The binder covered a surface of a Pseudomonas-like bacterium's protein, the NIPSNAP domain-containing protein from Pseudoxanthomonas, where a helix lies beside the exposed edge of a strand. The binder was a 65-residue miniprotein that laid its second and third helices across this patch. All structures and outcomes here were computed, so they are predictions of binding and not measurements.

Target sequence: MTITARFTYRIQPGRMDEFVAKLKAAADARFNSAVMPQAFRFYVDALPGQDADIVILDIDYASLADFGARTDFEQNNPEWAALWGPQPDAPEQLLGVDILKSINPFA

Starting binder sequence: MRADVDRFEGPQREFAERLKRMLENGATLAEVFDEVDEWQADSDDPRAFSETAQFVLQLNWERRQ

Folding the sequences together gives this model.
């Protein structure tokens, strides 16, 4: 079974490059753990509208337990907390996380 | 706002209460989510799976603040 953790963010005006830099910093080998995501996908609005400052980061895991193990690692890593921890001046505001399960209604 | 088991009913509510107790007793998120994975394997209800997982995430974040 594969799951996707969908992170939805609002990005402060003019600060997308700063957010992308945070995503790149998060990929550094210092943050490797026993369980790693299977895939990442980053979506931005290609045709700006009322939601032009909304971005989506989809992260795939083999199971919910794997997502949990990665989250446990992140929550116990001070360098990760320094990068992603709550800050008033962050370029991003996390709006929510959705857990999506892949199904195949055509099989 | 706050993660609340009262948004669930019946067996799902009882399960959510058990997961909450696991976190209160020091279980890791991996351990709690392993229980959710096993529960889903029996029920095959993707919406209940997602709702339960999101409840656990919310509860975990609230306890870490």
């Amino acid at each position: 079974m594969t799951i996707t953790a969908r992170f939805t963010y609002r990005i402060q005006p003019g600060r997308m490059d700063e957010f992308v830099a945070k995503l790149k910093a998060a990929a550094d080998a210092r943050f490797n753990s026993a369980v790693m995501p299977q895939a990442f996908r980053f979506y931005v609005d290609a045709l700006p509208g009322q939601d032009a400052d909304i971005v989506i980061l989809d992260i795939d895991y083999a199971s919910l337990a794997d997502f949990g193990a990665r989250t446990d690692f992140e929550q116990n890593n001070p360098e990760w907390a320094a990068l992603w921890g709550p800050q008033p001046d962050a370029p991003e505001q996390l709006l929510g996380v959705d857990i999506l399960k892949s199904i195949n209604p055509f099989a | 706002m706050r993660a609340d088991v009262d948004r669930f009913e019946g067996p799902q509510r009882e399960f959510a209460e058990r997961l909450k107790r696991m976190l209160e007793n020091g279980a890791t998120l991996a351990e709690v989510f392993d229980e959710v994975d096993e529960w889903q394997a029996d029920s095959d209800d993707p919406r209940a799976f997602s709702e339960t997982a999101q409840f656990v995430l919310q509860l975990n974040w609230e306890r870490r603040q």

At the start, binder helix 2 followed the target helix from Leu64 to Asp72, with binder Phe33 against target Leu64, Phe67 and Gly68. Helix 3 reached the target strand at Val97, Ile99 and Lys101. Each mutant changed one binder residue and was compared with the baseline, the best design up to that point.

F49Y probably left the binder holding the target about as tightly, according to the prediction. Phe49, on helix 3, had rested against target Met1, Ile3, Leu64 and Lys101, and tyrosine kept all but Met1. The shared aromatic ring seemed to do the useful work, and the baseline stayed as it was.

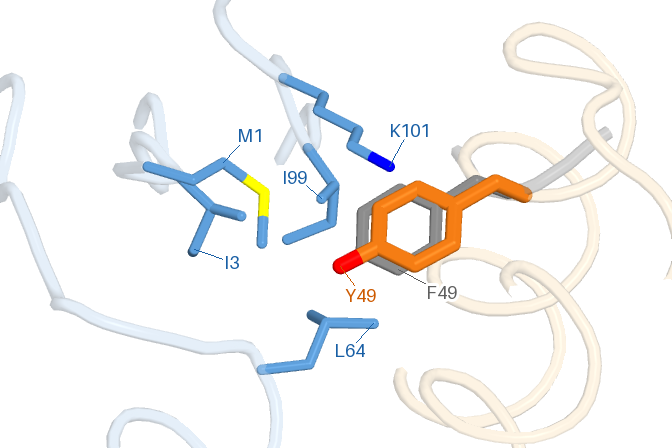
F49Y near target Met1, Ile3, Leu64, Ile99 and Lys101, with the old side chain gray, the new one orange and target residues blue. In every panel, a dashed line is a polar contact in that particular model; the text goes by what most predictions agree on, which may be fewer bonds.

The L29F mutant was predicted to bind far less tightly than the baseline. Leu29, on helix 2, lay against target Gly68 and Thr71. Phenylalanine also reached Asp72 and Gln75, but binder Asp37 lost its hydrogen bond to the target's Ala65 backbone, and binder Phe49 left Lys101. The ring may have been too bulky to let the helix sit properly, so a wider reach did not mean a better fit.

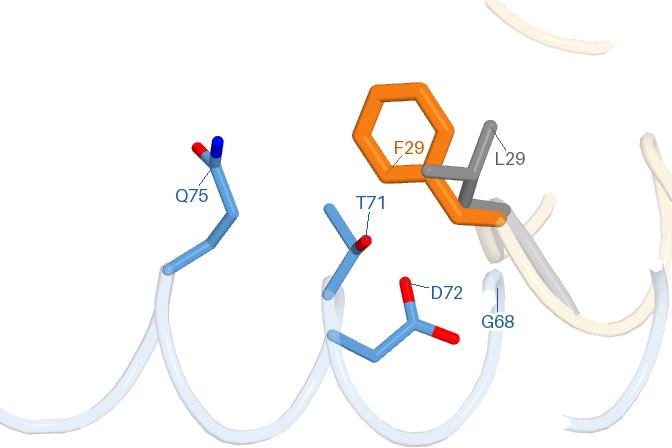
L29F with target Gly68, Thr71, Asp72 and Gln75.

With A30P, the binder was expected to bind less strongly. Ala30, on helix 2, touched target Ala69 and hydrogen-bonded through its backbone to Asp72. Proline added contact with Gly68 but has no amide hydrogen to donate, and that bond disappeared, a likely cause of the decline. Binder Asp37 also lost its packing on target Leu64 and its bond to Ala65.

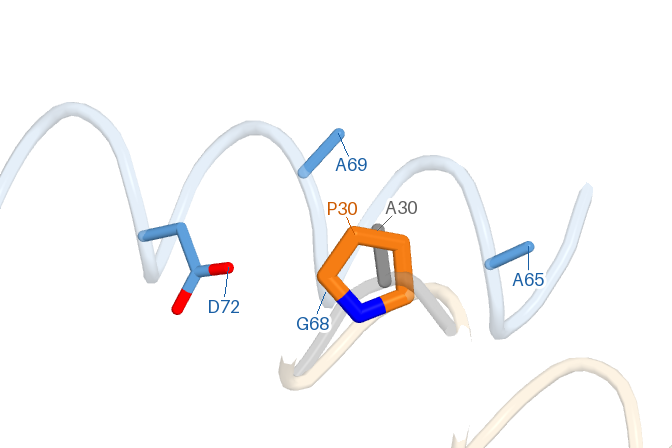
A30P with target Ala65, Gly68, Ala69 and Asp72.

When D34A was introduced, the modelled complex was tighter, and this mutant became the baseline. Both aspartate and alanine at this helix 2 position only grazed target Ala65, so the contacts did not explain the gain. Alanine favors helices, and removing a charge near a target helix that carries acidic residues may also have helped.

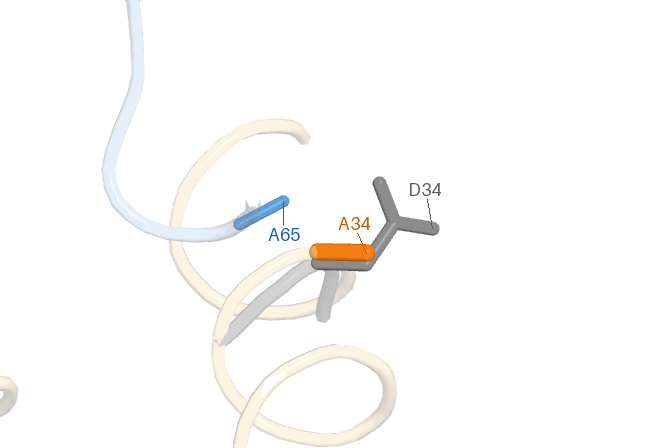
D34A beside target Ala65.

Adding V32I to that baseline improved its predicted grip, and it too was carried forward. Neither side chain at this helix 2 position made lasting contact with the target. Elsewhere, binder Leu57 shifted from target Val97 to Ile99, binder Phe49 left Met1, and binder Arg64 lost a hydrogen bond to Asn76. The extra carbon perhaps adjusted the binder's internal packing and, through it, the seating of helix 3.

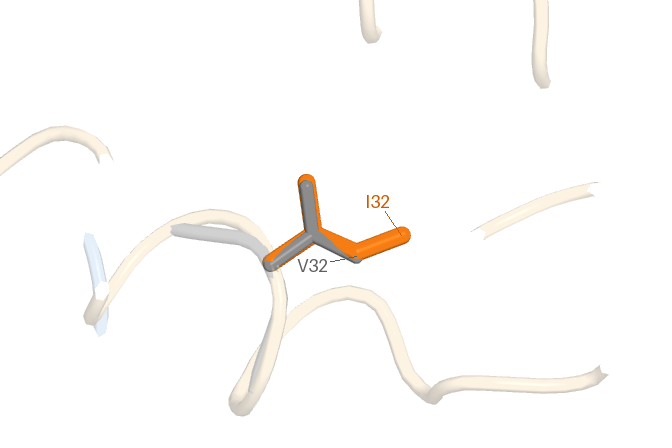
V32I, with no target residue close enough to be drawn.

Q40H probably made little difference to computed binding, and the baseline was retained. Gln40, on helix 2, leaned on target Lys101, whereas histidine only brushed it. That contact appeared dispensable, at least with another polar residue in place.

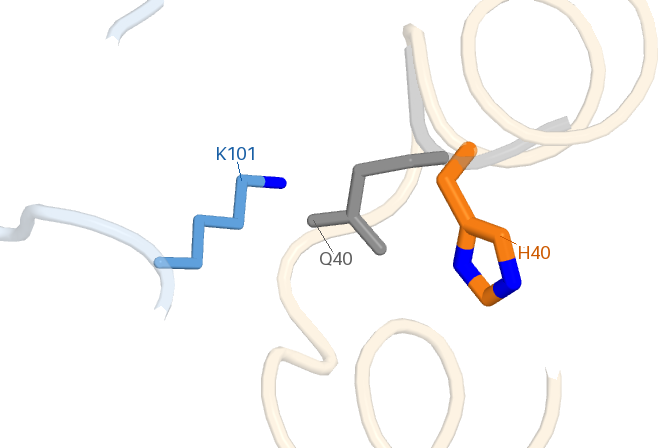
Q40H beside target Lys101.

The W61R mutant bound less tightly than the baseline in the prediction. Trp61, on helix 3, covered target Val97, and arginine hardly reached it. A flexible, charged side chain was presumably a poor substitute for a broad ring over a nonpolar residue.

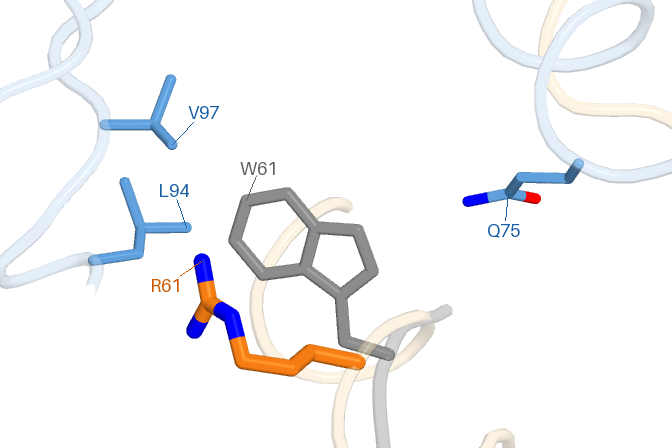
W61R with target Gln75, Leu94 and Val97.

Carrying S50V, the binder was expected to bind about as strongly, so serine stayed. Ser50, on helix 3, had hydrogen-bonded to the backbone of target Ile99, while valine simply packed against that residue. Binder Gln54 gave up its own packing on Ile99 and gained a bond to the Val97 backbone. These exchanges seemed to balance, suggesting that the serine hydroxyl was not essential.

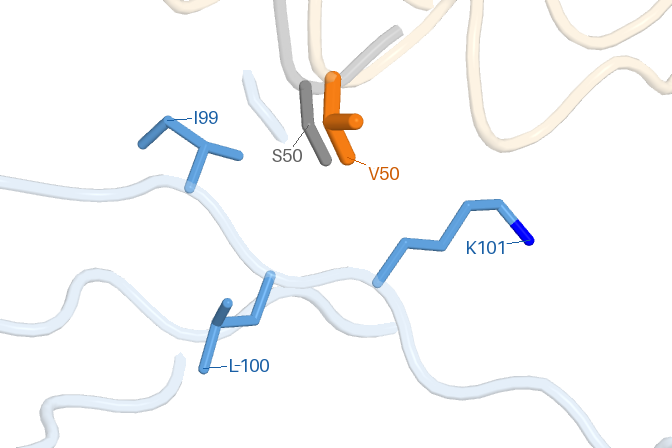
S50V with target Ile99, Leu100 and Lys101.

With Q54E in place, the predicted complex was essentially no different, and the baseline held. Like glutamine, glutamate at this helix 3 position lay against target Asp98 and Ile99 and kept a hydrogen bond to the Ile99 backbone. It also brought a negative charge close to Asp98, which was apparently tolerable with those contacts intact.

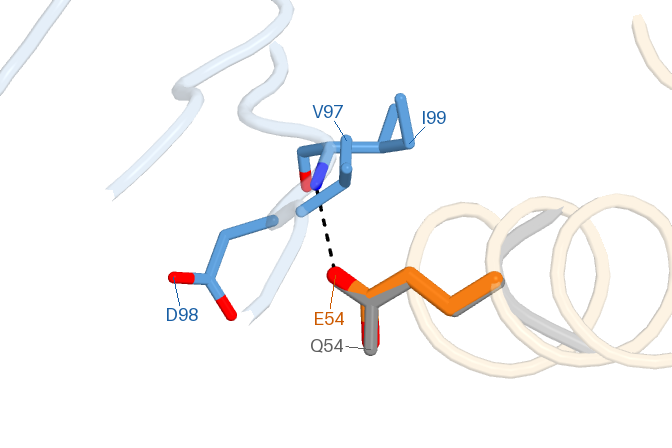
Q54E with target Val97, Asp98 and Ile99.

Putting A30R on the baseline left its modelled grip about the same, and it was not adopted. Arginine preserved alanine's contact with target Ala69 and the backbone bond to Asp72, but formed no salt bridge. Taken with the proline mutant, this suggested that the backbone amide mattered more here than side-chain size.

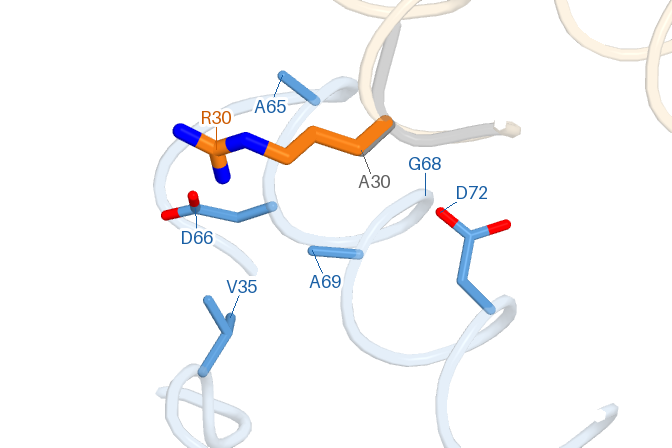
A30R with target Val35, Ala65, Asp66, Gly68, Ala69 and Asp72.

Q40L probably weakened binding, by the computed comparison. Leucine largely lost glutamine's contact with target Lys101, although binder Ser43 gained a backbone bond to that lysine and binder Phe49 reached Ile99. Histidine had withdrawn from Lys101 without penalty, so the lost contact alone could not explain this result. The position may prefer a polar side chain.

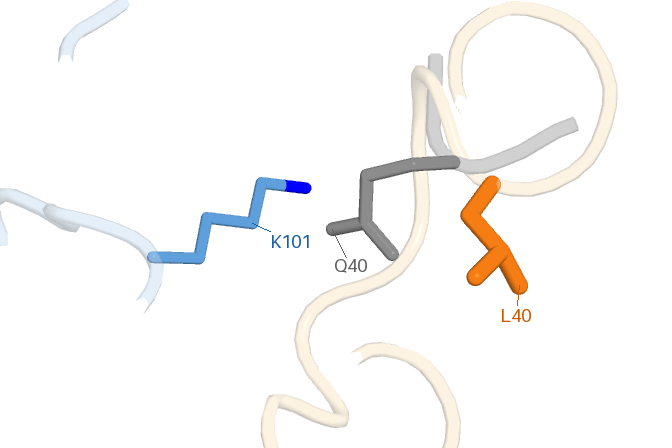
Q40L beside target Lys101.

The S50E mutant was predicted to bind less tightly than the baseline. Glutamate replaced serine's hydrogen bond with packing on target Ile99, much as valine had, but placed a negative charge near Asp98. Binder Gln54 lost its contact with Asp98 and bonded to the backbone of Val97 instead of Ile99, while binder Gln40 left Lys101. Since neutral valine was tolerated, charge repulsion was a plausible cause.

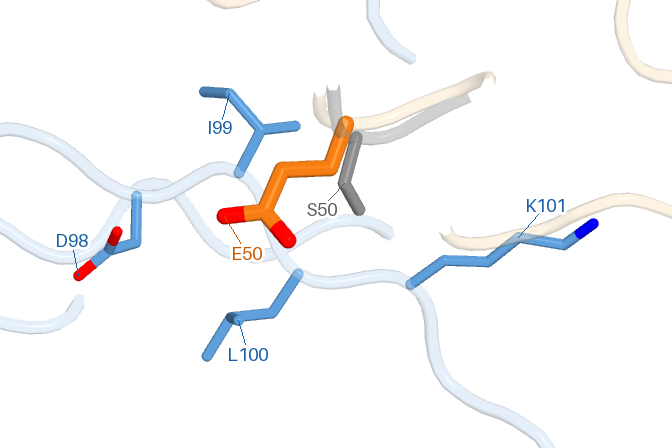
S50E with target Asp98, Ile99, Leu100 and Lys101.

Given V36Y, the binder was expected to bind much less strongly. Tyrosine at this helix 2 position still touched target Leu64, as valine had. However, binder Asp37 lost its hydrogen bond to the Leu64 backbone, and binder Gln54 lost its bond to Ile99. The large ring probably acted as a wedge, disturbing both helices at once.

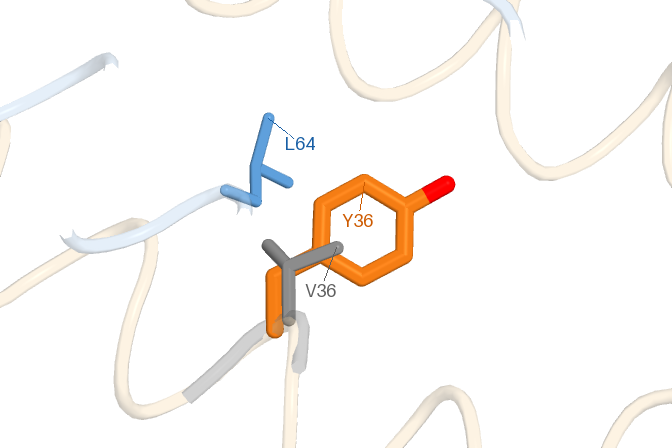
V36Y beside target Leu64.

When S50D was introduced, the modelled complex was far weaker. Aspartate kept a hydrogen bond to the target's Ile99 backbone and packed on that residue, yet it too carried a negative charge toward Asp98. Binder Gln54 let go of Asp98 and Ile99 and bonded to the Val97 backbone, and new packing by binder Leu29 and Phe49 did not compensate. Being shorter than glutamate, aspartate may have had less freedom to swing its charge away.

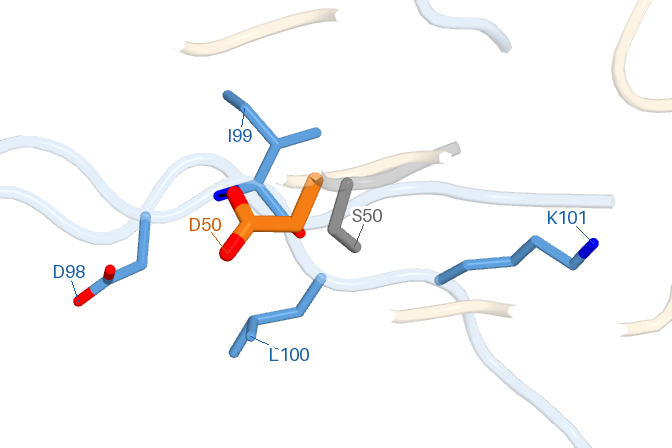
S50D with target Asp98, Ile99, Leu100 and Lys101.

Making L57V in the baseline loosened its predicted grip. Leu57, on helix 3, bridged target Phe67 and Ile99. Valine touched both and Val97 as well, and binder Pro46 reached Ile103, but binder Gln54 traded its bond to the Ile99 backbone for one to Asp98. The shorter side chain may have filled the space less well and shifted the helix; valine is also a poorer helix former.

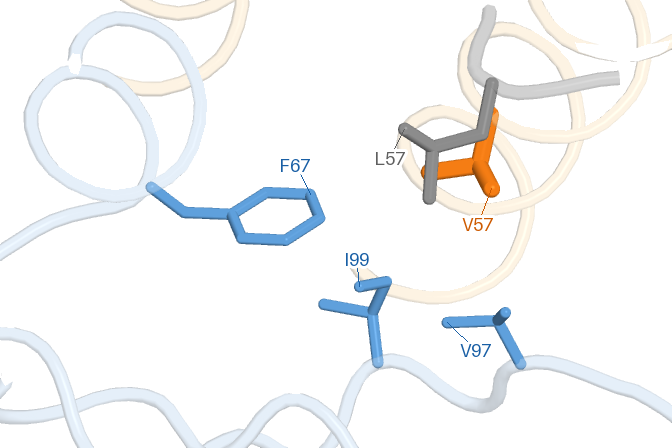
L57V with target Phe67, Val97 and Ile99.

D37M probably left the binder holding less tightly, as modelled. Asp37, on helix 2, had hydrogen-bonded to the backbone of target Leu64 and Ala65, at the start of the target helix, where free amide groups suit a carboxylate. Methionine packed against Ser63, Leu64 and Ala65 but made neither bond, which likely cost more than the packing returned. Binder Phe49 regained target Met1, while binder Gln40 lost Lys101.

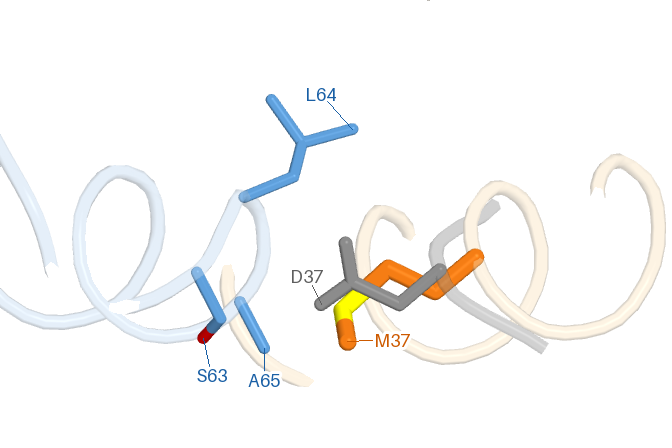
D37M with target Ser63, Leu64 and Ala65.

The best design overall carried D34A and V32I. It was predicted to bind far better than the starting design, and its modelled interface was a confident one.

Final binder sequence: MRADVDRFEGPQREFAERLKRMLENGATLAEIFAEVDEWQADSDDPRAFSETAQFVLQLNWERRQ

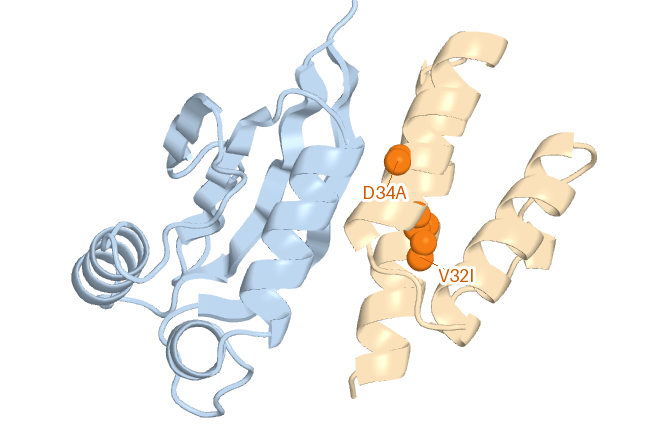
The whole final complex, with the target pale blue, the binder pale orange and the side chains that differ from the start as orange spheres.

For this target, the predictions favored well-fitted nonpolar side chains over Leu64, Phe67, Gly68, Val97 and Ile99. On the binder, that meant leucine at 29 and 57, a compact valine at 36, an aromatic ring at 49 and tryptophan at 61. Phe33 and Ala53 also sat in this core, though neither was varied. Just outside it, alanine at 34 and isoleucine at 32 were preferred.

The favored polar anchors were binder Asp37 capping the target helix, a free backbone amide at binder position 30 facing target Asp72, and binder position 54 bonded to the target's Ile99 backbone. Position 50 suited a small neutral residue and position 40 a polar one. The predictions argued against bulky rings at 29 or 36, proline at 30, an acid at 50 near target Asp98, and extra packing gained at the expense of those anchors.